User: The target is the bacterial endoribonuclease L-PSP.

Target sequence: MTERRLISTPAAPPAAGPYSQAVTAGNLVFVAGQLPLDLSGAVPEGVEAQTRQSLANVTAVLDAAGASAASVLKTTVFLKNMNDFAAMNAVYAEVFGTSLPARSTIEVARLPRDVLVEIECIALSGQA

Starting minibinder: SDEDATEEERAEVAALRREVEREMRRKYGNSKGPALALRTSLENAKSAAKRRRVLEAARRRVRER

Modelled complex:
Amino acid sequence: MTERRLISTPAAPPAAGPYSQAVTAGNLVFVAGQLPLDLSGAVPEGVEAQTRQSLANVTAVLDAAGASAASVLKTTVFLKNMNDFAAMNAVYAEVFGTSLPARSTIEVARLPRDVLVEIECIALSGQA
Amino acid sequence: SDEDATEEERAEVAALRREVEREMRRKYGNSKGPALALRTSLENAKSAAKRRRVLEAARRRVRER
């Protein structure tokens, strides 16, 4: 029987609503979309800095769930403007350039806090 | 920016950073996620005032149960 667990860590921005930073079912980890908030709750300027911050937040949540960038199966990247794809992708490759998870990248009408990027992922925990 | 900060302000922020990093190592050990989250937040904070706010927030969080 697969146990559903809620993940919370103070090492990433807290959930700002009725959701968890991640939820696990057995060794599957579902990471909530990470806004590019720094630890003080501020949003840095520019899509490169925001992508770095979103991915750092994803990584902190993955760590709390016993996962890592190496064990990510799927990412979804939400961009406010698809013209930012190359700048986002350059930063993304620093994190996922070796593990190469499946990816969807989509342009959205608007993101919370009017940020330029939000990233969510599904991962495996317990990988060495 | 860094040019707007006094030497005293920069020294105070550096000391606070060392304190927060020690507390984070005690709570999280050598885990990469928490360390990356702090480093990225500090690199994105472009003034001493912003870095102080990041460090104070991180300290509050590391002290949570």
């Amino acid at each position: 029987m697969t146990e559903r667990r809620l993940i919370s860590t103070p090492a990433a921005p807290p959930a700002a609503g009725p959701y968890s930073q991640a939820v696990t079912a057995g060794n599957l980890v579902f990471v909530a979309g990470q806004l590019p908030l720094d630890l003080s709750g501020a949003v840095p300027e520019g899509v490169e800095a925001q992508t770095r911050q979103s991915l750092a937040n994803v990584t902190a949540v993955l760590d709390a769930a016993g996962a890592s960038a190496a064990s990510v199966l799927k990412t979804t990247v939400f961009l406010k403007n698809m013209n930012d794809f190359a700048a986002m992708n350059a930063v993304y490759a620093e994190v996922f350039g070796t593990s190469l998870p499946a990816r969807s990248t989509i342009e959205v009408a608007r993101l919370p806090r009017d940020v330029l990027v939000e990233i969510e992922c599904i991962a495996l925990s317990g990988q060495a | 920016s860094d040019e707007d900060a006094t030497e005293e302000e920069r020294a105070e922020v550096a000391a606070l950073r060392r304190e927060v990093e020690r507390e984070m190592r005690r709570k999280y050990g050598n885990s990469k996620g928490p360390a990356l989250a702090l480093r990225t937040s500090l690199e994105n904070a472009k003034s001493a005032a912003k870095r102080r706010r990041v460090l104070e927030a991180a300290r509050r969080r590391v002290r949570e149960r």

All structures and binding outcomes here are computed predictions, not measurements.

In the binder's first helix, E23 has no stable target contact and K27 grazes target P10. Which way do E23->L and K27->R shift predicted affinity?

Model: Upward; affinity likely rises, and this variant becomes the template for further substitutions. R27 packs against target P10, while L23 stays off the interface. Binder R61 trades target L39 for P14 and the T9 backbone. Arginine may cover the proline ring better, though neither substitution is tested alone.

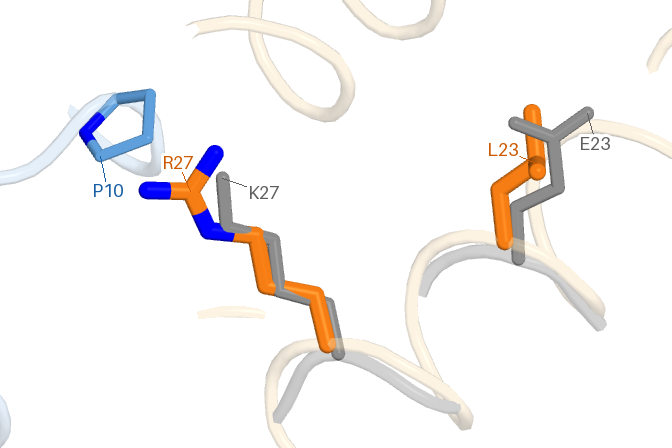
K27->R and E23->L with target P10, showing old side chains in gray, new ones in orange and target residues in blue. Here and below, any dashes link polar atoms that lie close in one sampled model; the discussion ignores those that don't recur across predictions.

User: Binder A37, in helix 2, skims target A11, L39, Q53, A56 and A60, while A57, in helix 3, rests on target S40. Is the A37->E, A57->D variant predicted to lose affinity?

Model: Yes, a large loss is predicted, and no reliable binding arrangement emerges. Burying charge, particularly in the mostly nonpolar hollow around position 37, is a plausible cause.

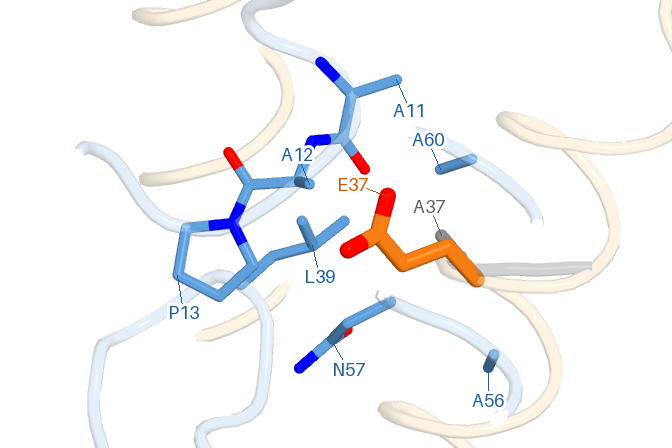
A37->E overlaid on the template's pose, near target A11, L39, A56 and A60.

User: Binder G33, in helix 2, lies near target T59, A60 and D63, and V54, in helix 3, brushes target D38, L39 and S40. Do G33->Q and V54->Y make a stronger predicted binder?

Model: No, a far weaker one is predicted, with no dependable placement on the target. Both substitutions add bulk where there may be little room.

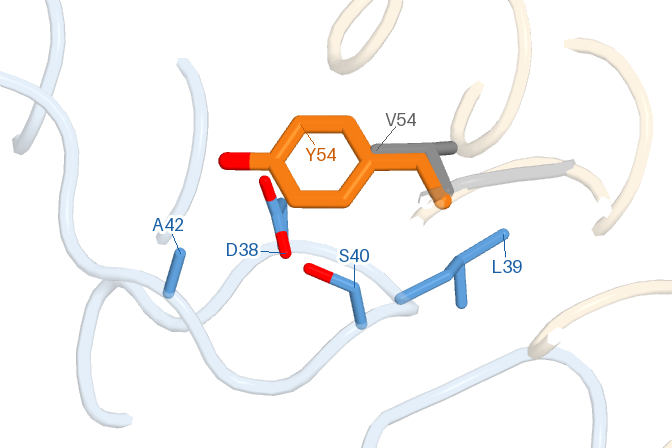
V54->Y overlaid on the template's pose, beside target D38, L39 and S40.

User: Binder Y28, in helix 1, sits against target A11. R61, in helix 3, contacts target P10 and P14 and hydrogen-bonds to the T9 and A12 backbone. Where do Y28->W and R61->Y move affinity?

Model: Sharply downward, the prediction says, and the bound structure is uncertain. Tyrosine probably cannot reproduce arginine's hydrogen bonds to this target loop, and tryptophan may crowd it.

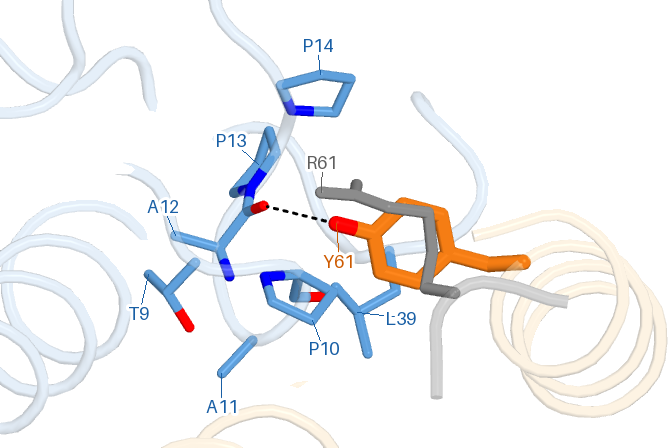
R61->Y beside target T9 through P14 and L39.

User: Binder T40, in helix 2, lies against target R52, Q53 and A56. Is T40->V expected to cost affinity?

Model: No, it gains predicted affinity and joins the template. V40 touches the same residues, while binder R61 loses its bond to target T9. Valine keeps threonine's branched shape but replaces the hydroxyl with a methyl, which probably suits target A56 and the carbon stems of R52 and Q53.

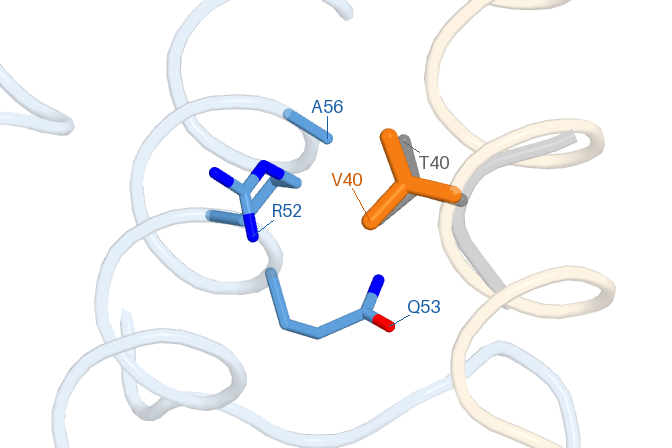
T40->V against target R52, Q53 and A56.

User: Binder N44, in helix 2, meets target P44 and hydrogen-bonds to Q53 and the A49 backbone. E64, in the binder's tail, grazes target P10. Should N44->R with E64->V bind more strongly?

Model: No, modelled binding is much weaker, without a trustworthy complex. Arginine may be too long for asparagine's hydrogen-bonding site, although the tail change could contribute.

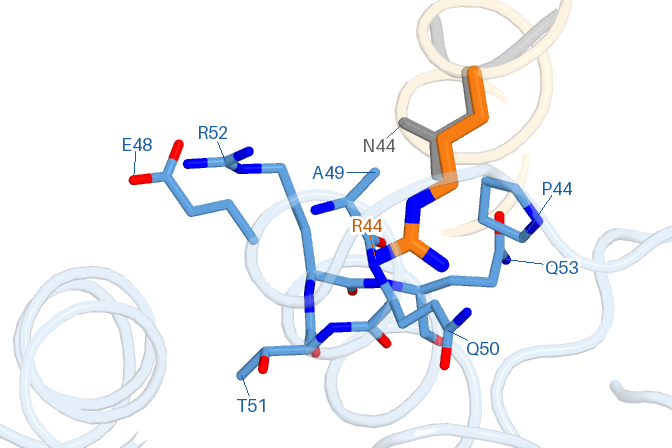
N44->R overlaid on the template's pose, near target P44, A49 and Q53.

User: Binder N44 has those same partners, and R61, whose contacts vary between predictions, here touches target P10 and L39 and bonds to the A12 and L39 backbone. Predict the shift from N44->Q and R61->I.

Model: Downward; affinity likely drops steeply, and the binder's placement is unresolved. Isoleucine's side chain cannot hydrogen-bond, and glutamine's extra carbon may misplace the amide. Either could be responsible.

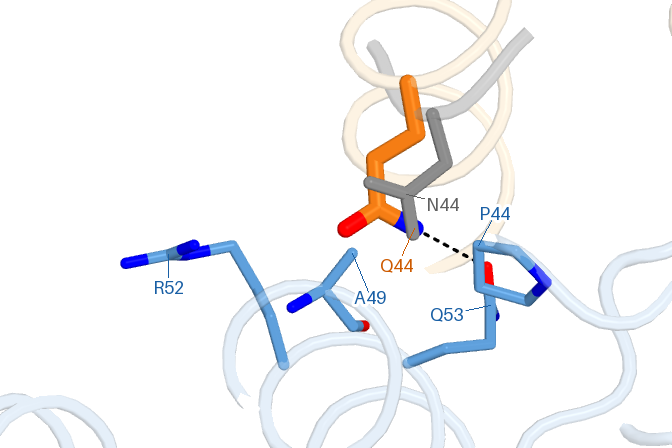
N44->Q with target P44, A49, R52 and Q53.

User: Binder E43, in helix 2, has no lasting target contact. Does E43->A lose predicted affinity?

Model: No, computed affinity is preserved, and the template keeps E43. Alanine also stays clear of the target, suggesting that this charge matters little.

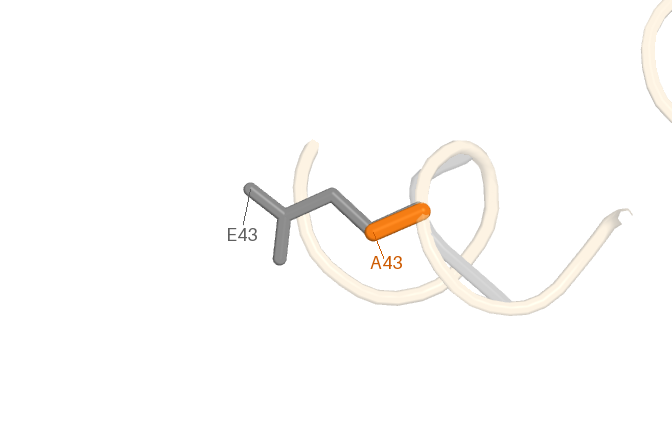
E43->A, with no target residue close enough to draw.

User: Binder K32, in helix 2, only brushes target D63. Is K32->R a stronger predicted binder?

Model: No, it is predicted to bind about as well, so K32 stays. Arginine's contact with target D63 is just as marginal, so exchanging positive groups apparently adds nothing.

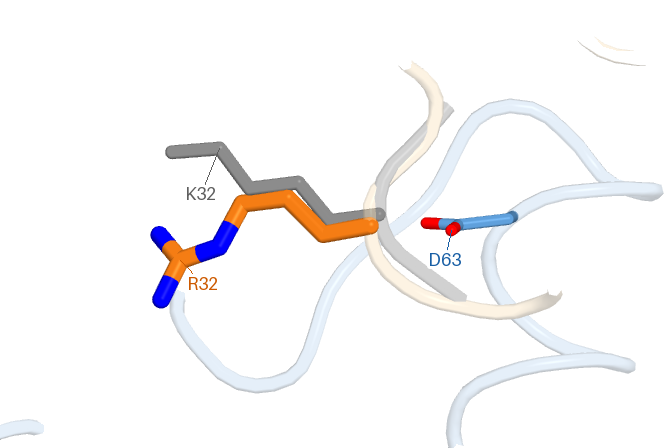
K32->R near target D63.

User: In binder helix 2, L36 contacts target A56 and T59, and A37 skims target A11, L39, Q53, A56 and A60. Which way do L36->F and A37->I take affinity?

Model: Upward; affinity is expected to rise, and both enter the template. F36 retains leucine's partners and reaches target V95. I37 nestles among target A12, L39, A56, N57 and A60, and binder N44 adds packing against target A49. The larger hydrophobic side chains probably fill spare space, though their contributions cannot be separated here.

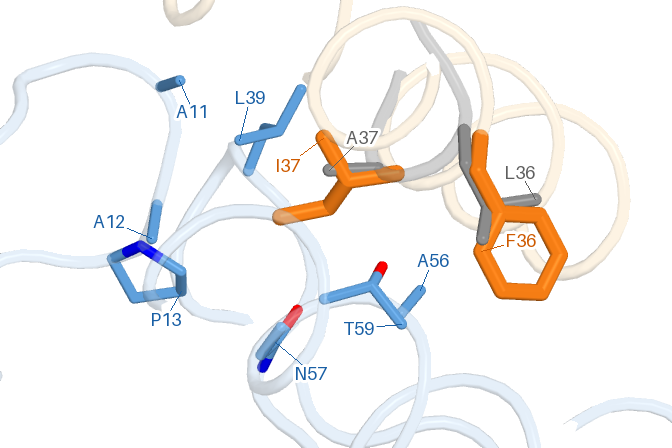
A37->I and L36->F with target A12, L39, A56, N57 and T59.

User: Binder D4, in the opening loop, makes no regular target contact. Is D4->N predicted to lose affinity?

Model: No, predicted affinity holds, and the template is unchanged. N4 likewise finds no partner, which probably explains the indifference.

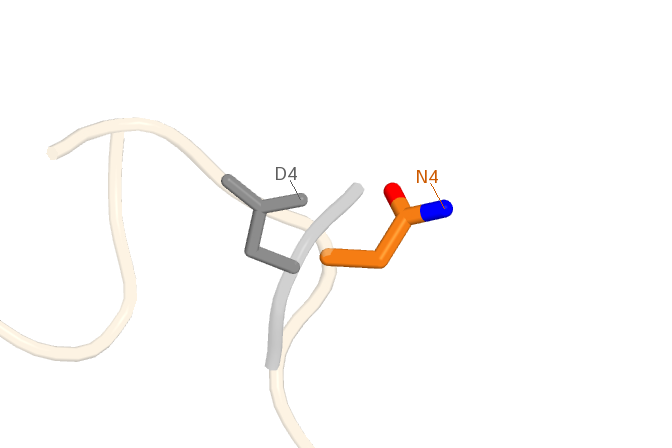
D4->N, with no target residue within drawing range.

User: Binder I37 fills the hollow around target L39, A56 and A60, while N44 touches target P44 and bonds to A49 and Q53. Should I37->T with N44->H bind more strongly?

Model: No, predicted binding is far weaker. T37 hydrogen-bonds to the target's A56 backbone but packs only against L39. H44 keeps the bond to target Q53 but loses the one to A49, and binder Y28 loses a bond to the target's A11 backbone. The new polar contact seemingly cannot repay these losses.

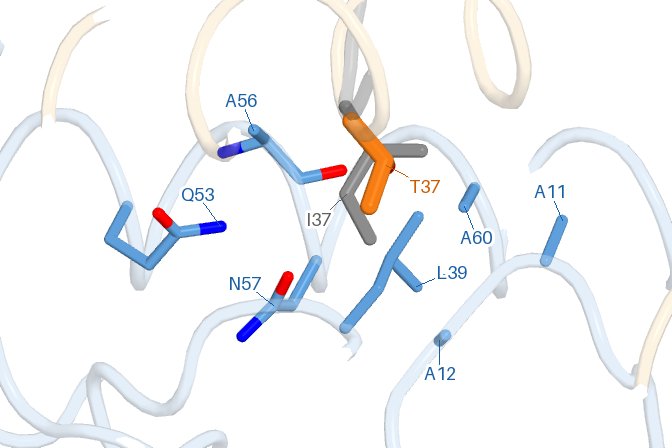
I37->T among target A12, L39, A56, N57 and A60.

User: Binder I37 occupies that hollow, and V40 rests on target R52, Q53 and A56. What shift is expected from reverting them, I37->A and V40->T?

Model: Downward; affinity likely falls a long way. A37 retains only target A56, T40 keeps valine's partners, and binder Y28 again loses its hydrogen bond. Emptying the hollow probably hurts, but threonine at 40 is already disfavored on its own.

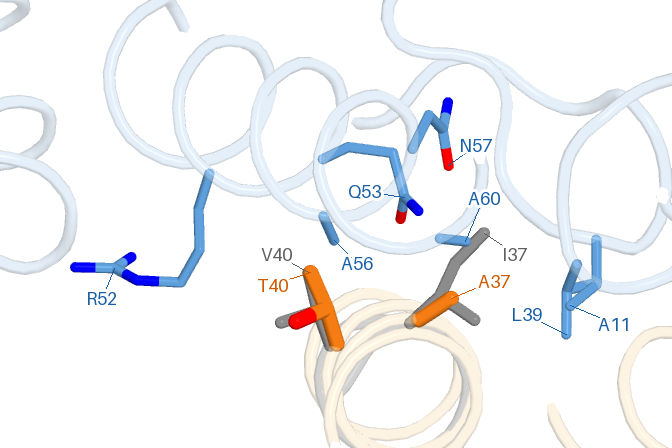
I37->A and V40->T with target L39, R52, Q53, A56 and A60.

User: Binder N44 bonds to target Q53 and the A49 backbone, and binder V54 skirts target D38 through S40. Do N44->E and V54->S lose predicted affinity?

Model: Yes, the computed loss is large, with no credible docking. Glutamate cannot donate a hydrogen bond to a backbone carbonyl as asparagine can, which may matter here. Serine might also loosen helix 3.

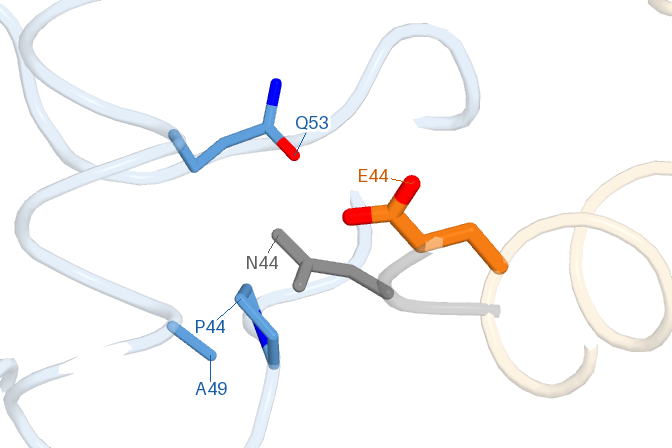
N44->E overlaid on the template's pose, beside target P44, A49 and Q53.

User: Binder E7, early in helix 1, has no consistent target partner. Is E7->P expected to strengthen binding?

Model: No, modelled binding is similar, and E7 stays. P7 is also off the interface, and helices often tolerate proline in their first turn.

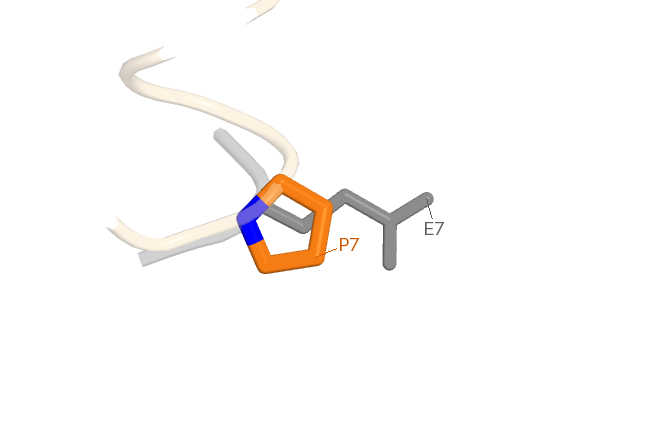
E7->P, with no target residue nearby to show.

User: Binder M24, in helix 1, also lacks a stable target contact. Which way does M24->Y shift affinity?

Model: Neither way; affinity is likely unchanged, so M24 remains. Y24 grazes target L39, and binder I37 picks up target A11. Binder Y28 loses its hydrogen bond here too, so that loss alone probably does not explain the earlier large drops.

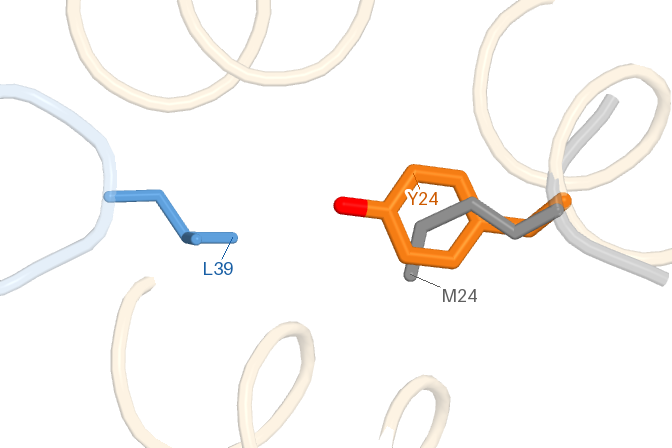
M24->Y near target L39.

User: The backbone of binder G33 now hydrogen-bonds to target D63, and R53, in binder helix 3, brushes target S40. Are G33->R and R53->K predicted to lose affinity?

Model: Yes, predicted affinity falls heavily, and no convincing complex forms. R53->K is conservative, so crowding at position 33 seems likelier. That would fit the glutamine variant too, although neither isolates the position.

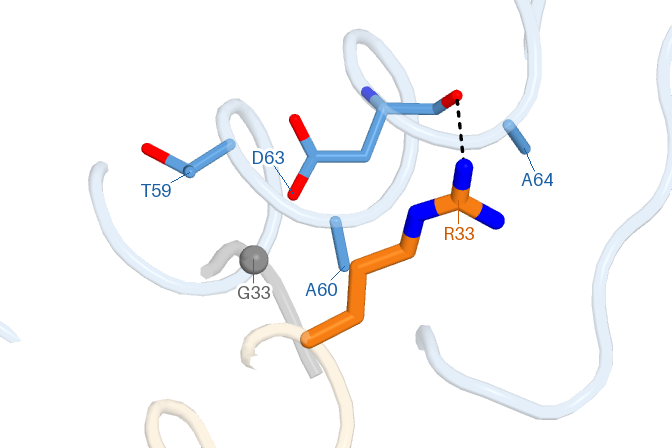
G33->R with target T59, A60, D63 and A64.

User: Binder R27 lies against target P10, while the binder's terminal R65 has no firm contact. Should R27->L with R65->G bind more strongly?

Model: No, it is a weaker predicted binder. L27 loses target P10, which G65 only grazes, and binder R61 shifts from target P14 back to L39. This supports a role for R27 at that loop without proving it.

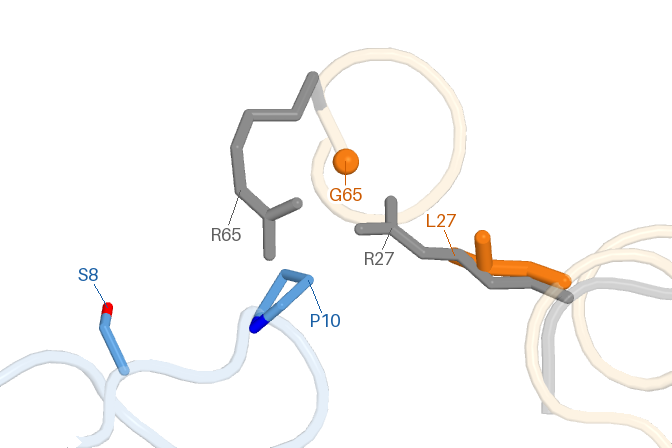
R27->L and R65->G with target S8 and P10.

User: Which design is best overall?

Model: The template carrying E23->L, K27->R, L36->F, A37->I and T40->V is predicted to bind far better than the start, with a confidently modelled interface.

Its sequence is: SDEDATEEERAEVAALRREVERLMRRRYGNSKGPAFILRVSLENAKSAAKRRRVLEAARRRVRER

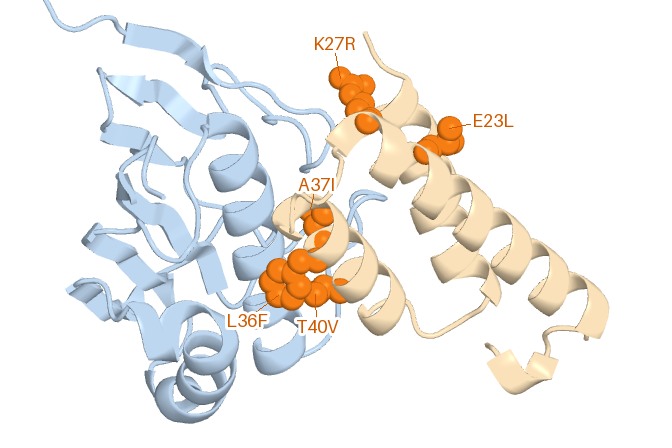
The final complex, with the target pale blue, the binder pale orange and side chains that differ from the start as orange spheres.

User: What does this target want from a binder?

Model: The predictions favor a hydrophobic face on binder helix 2: aromatic F36 reaching target V95, branched I37 between target L39, A56 and A60, and nonpolar V40 against target R52, Q53 and A56. Binder P34 and L38 add packing. Short polar side chains border this face, with binder S41 and N44 bonding to target Q53 and to the target backbone at L39 and A49, respectively.

On the flanks, the predictions favor binder R27, Y28 and R61 along the target's P10 to P14 loop, and small residues at close approaches, namely binder G33 beside target D63 and binder A57 beside target S40.

They disfavor variants with bulk at binder position 33, a small, polar or charged residue at 37, or replacements for N44 or R61, though these warnings all rest on paired substitutions.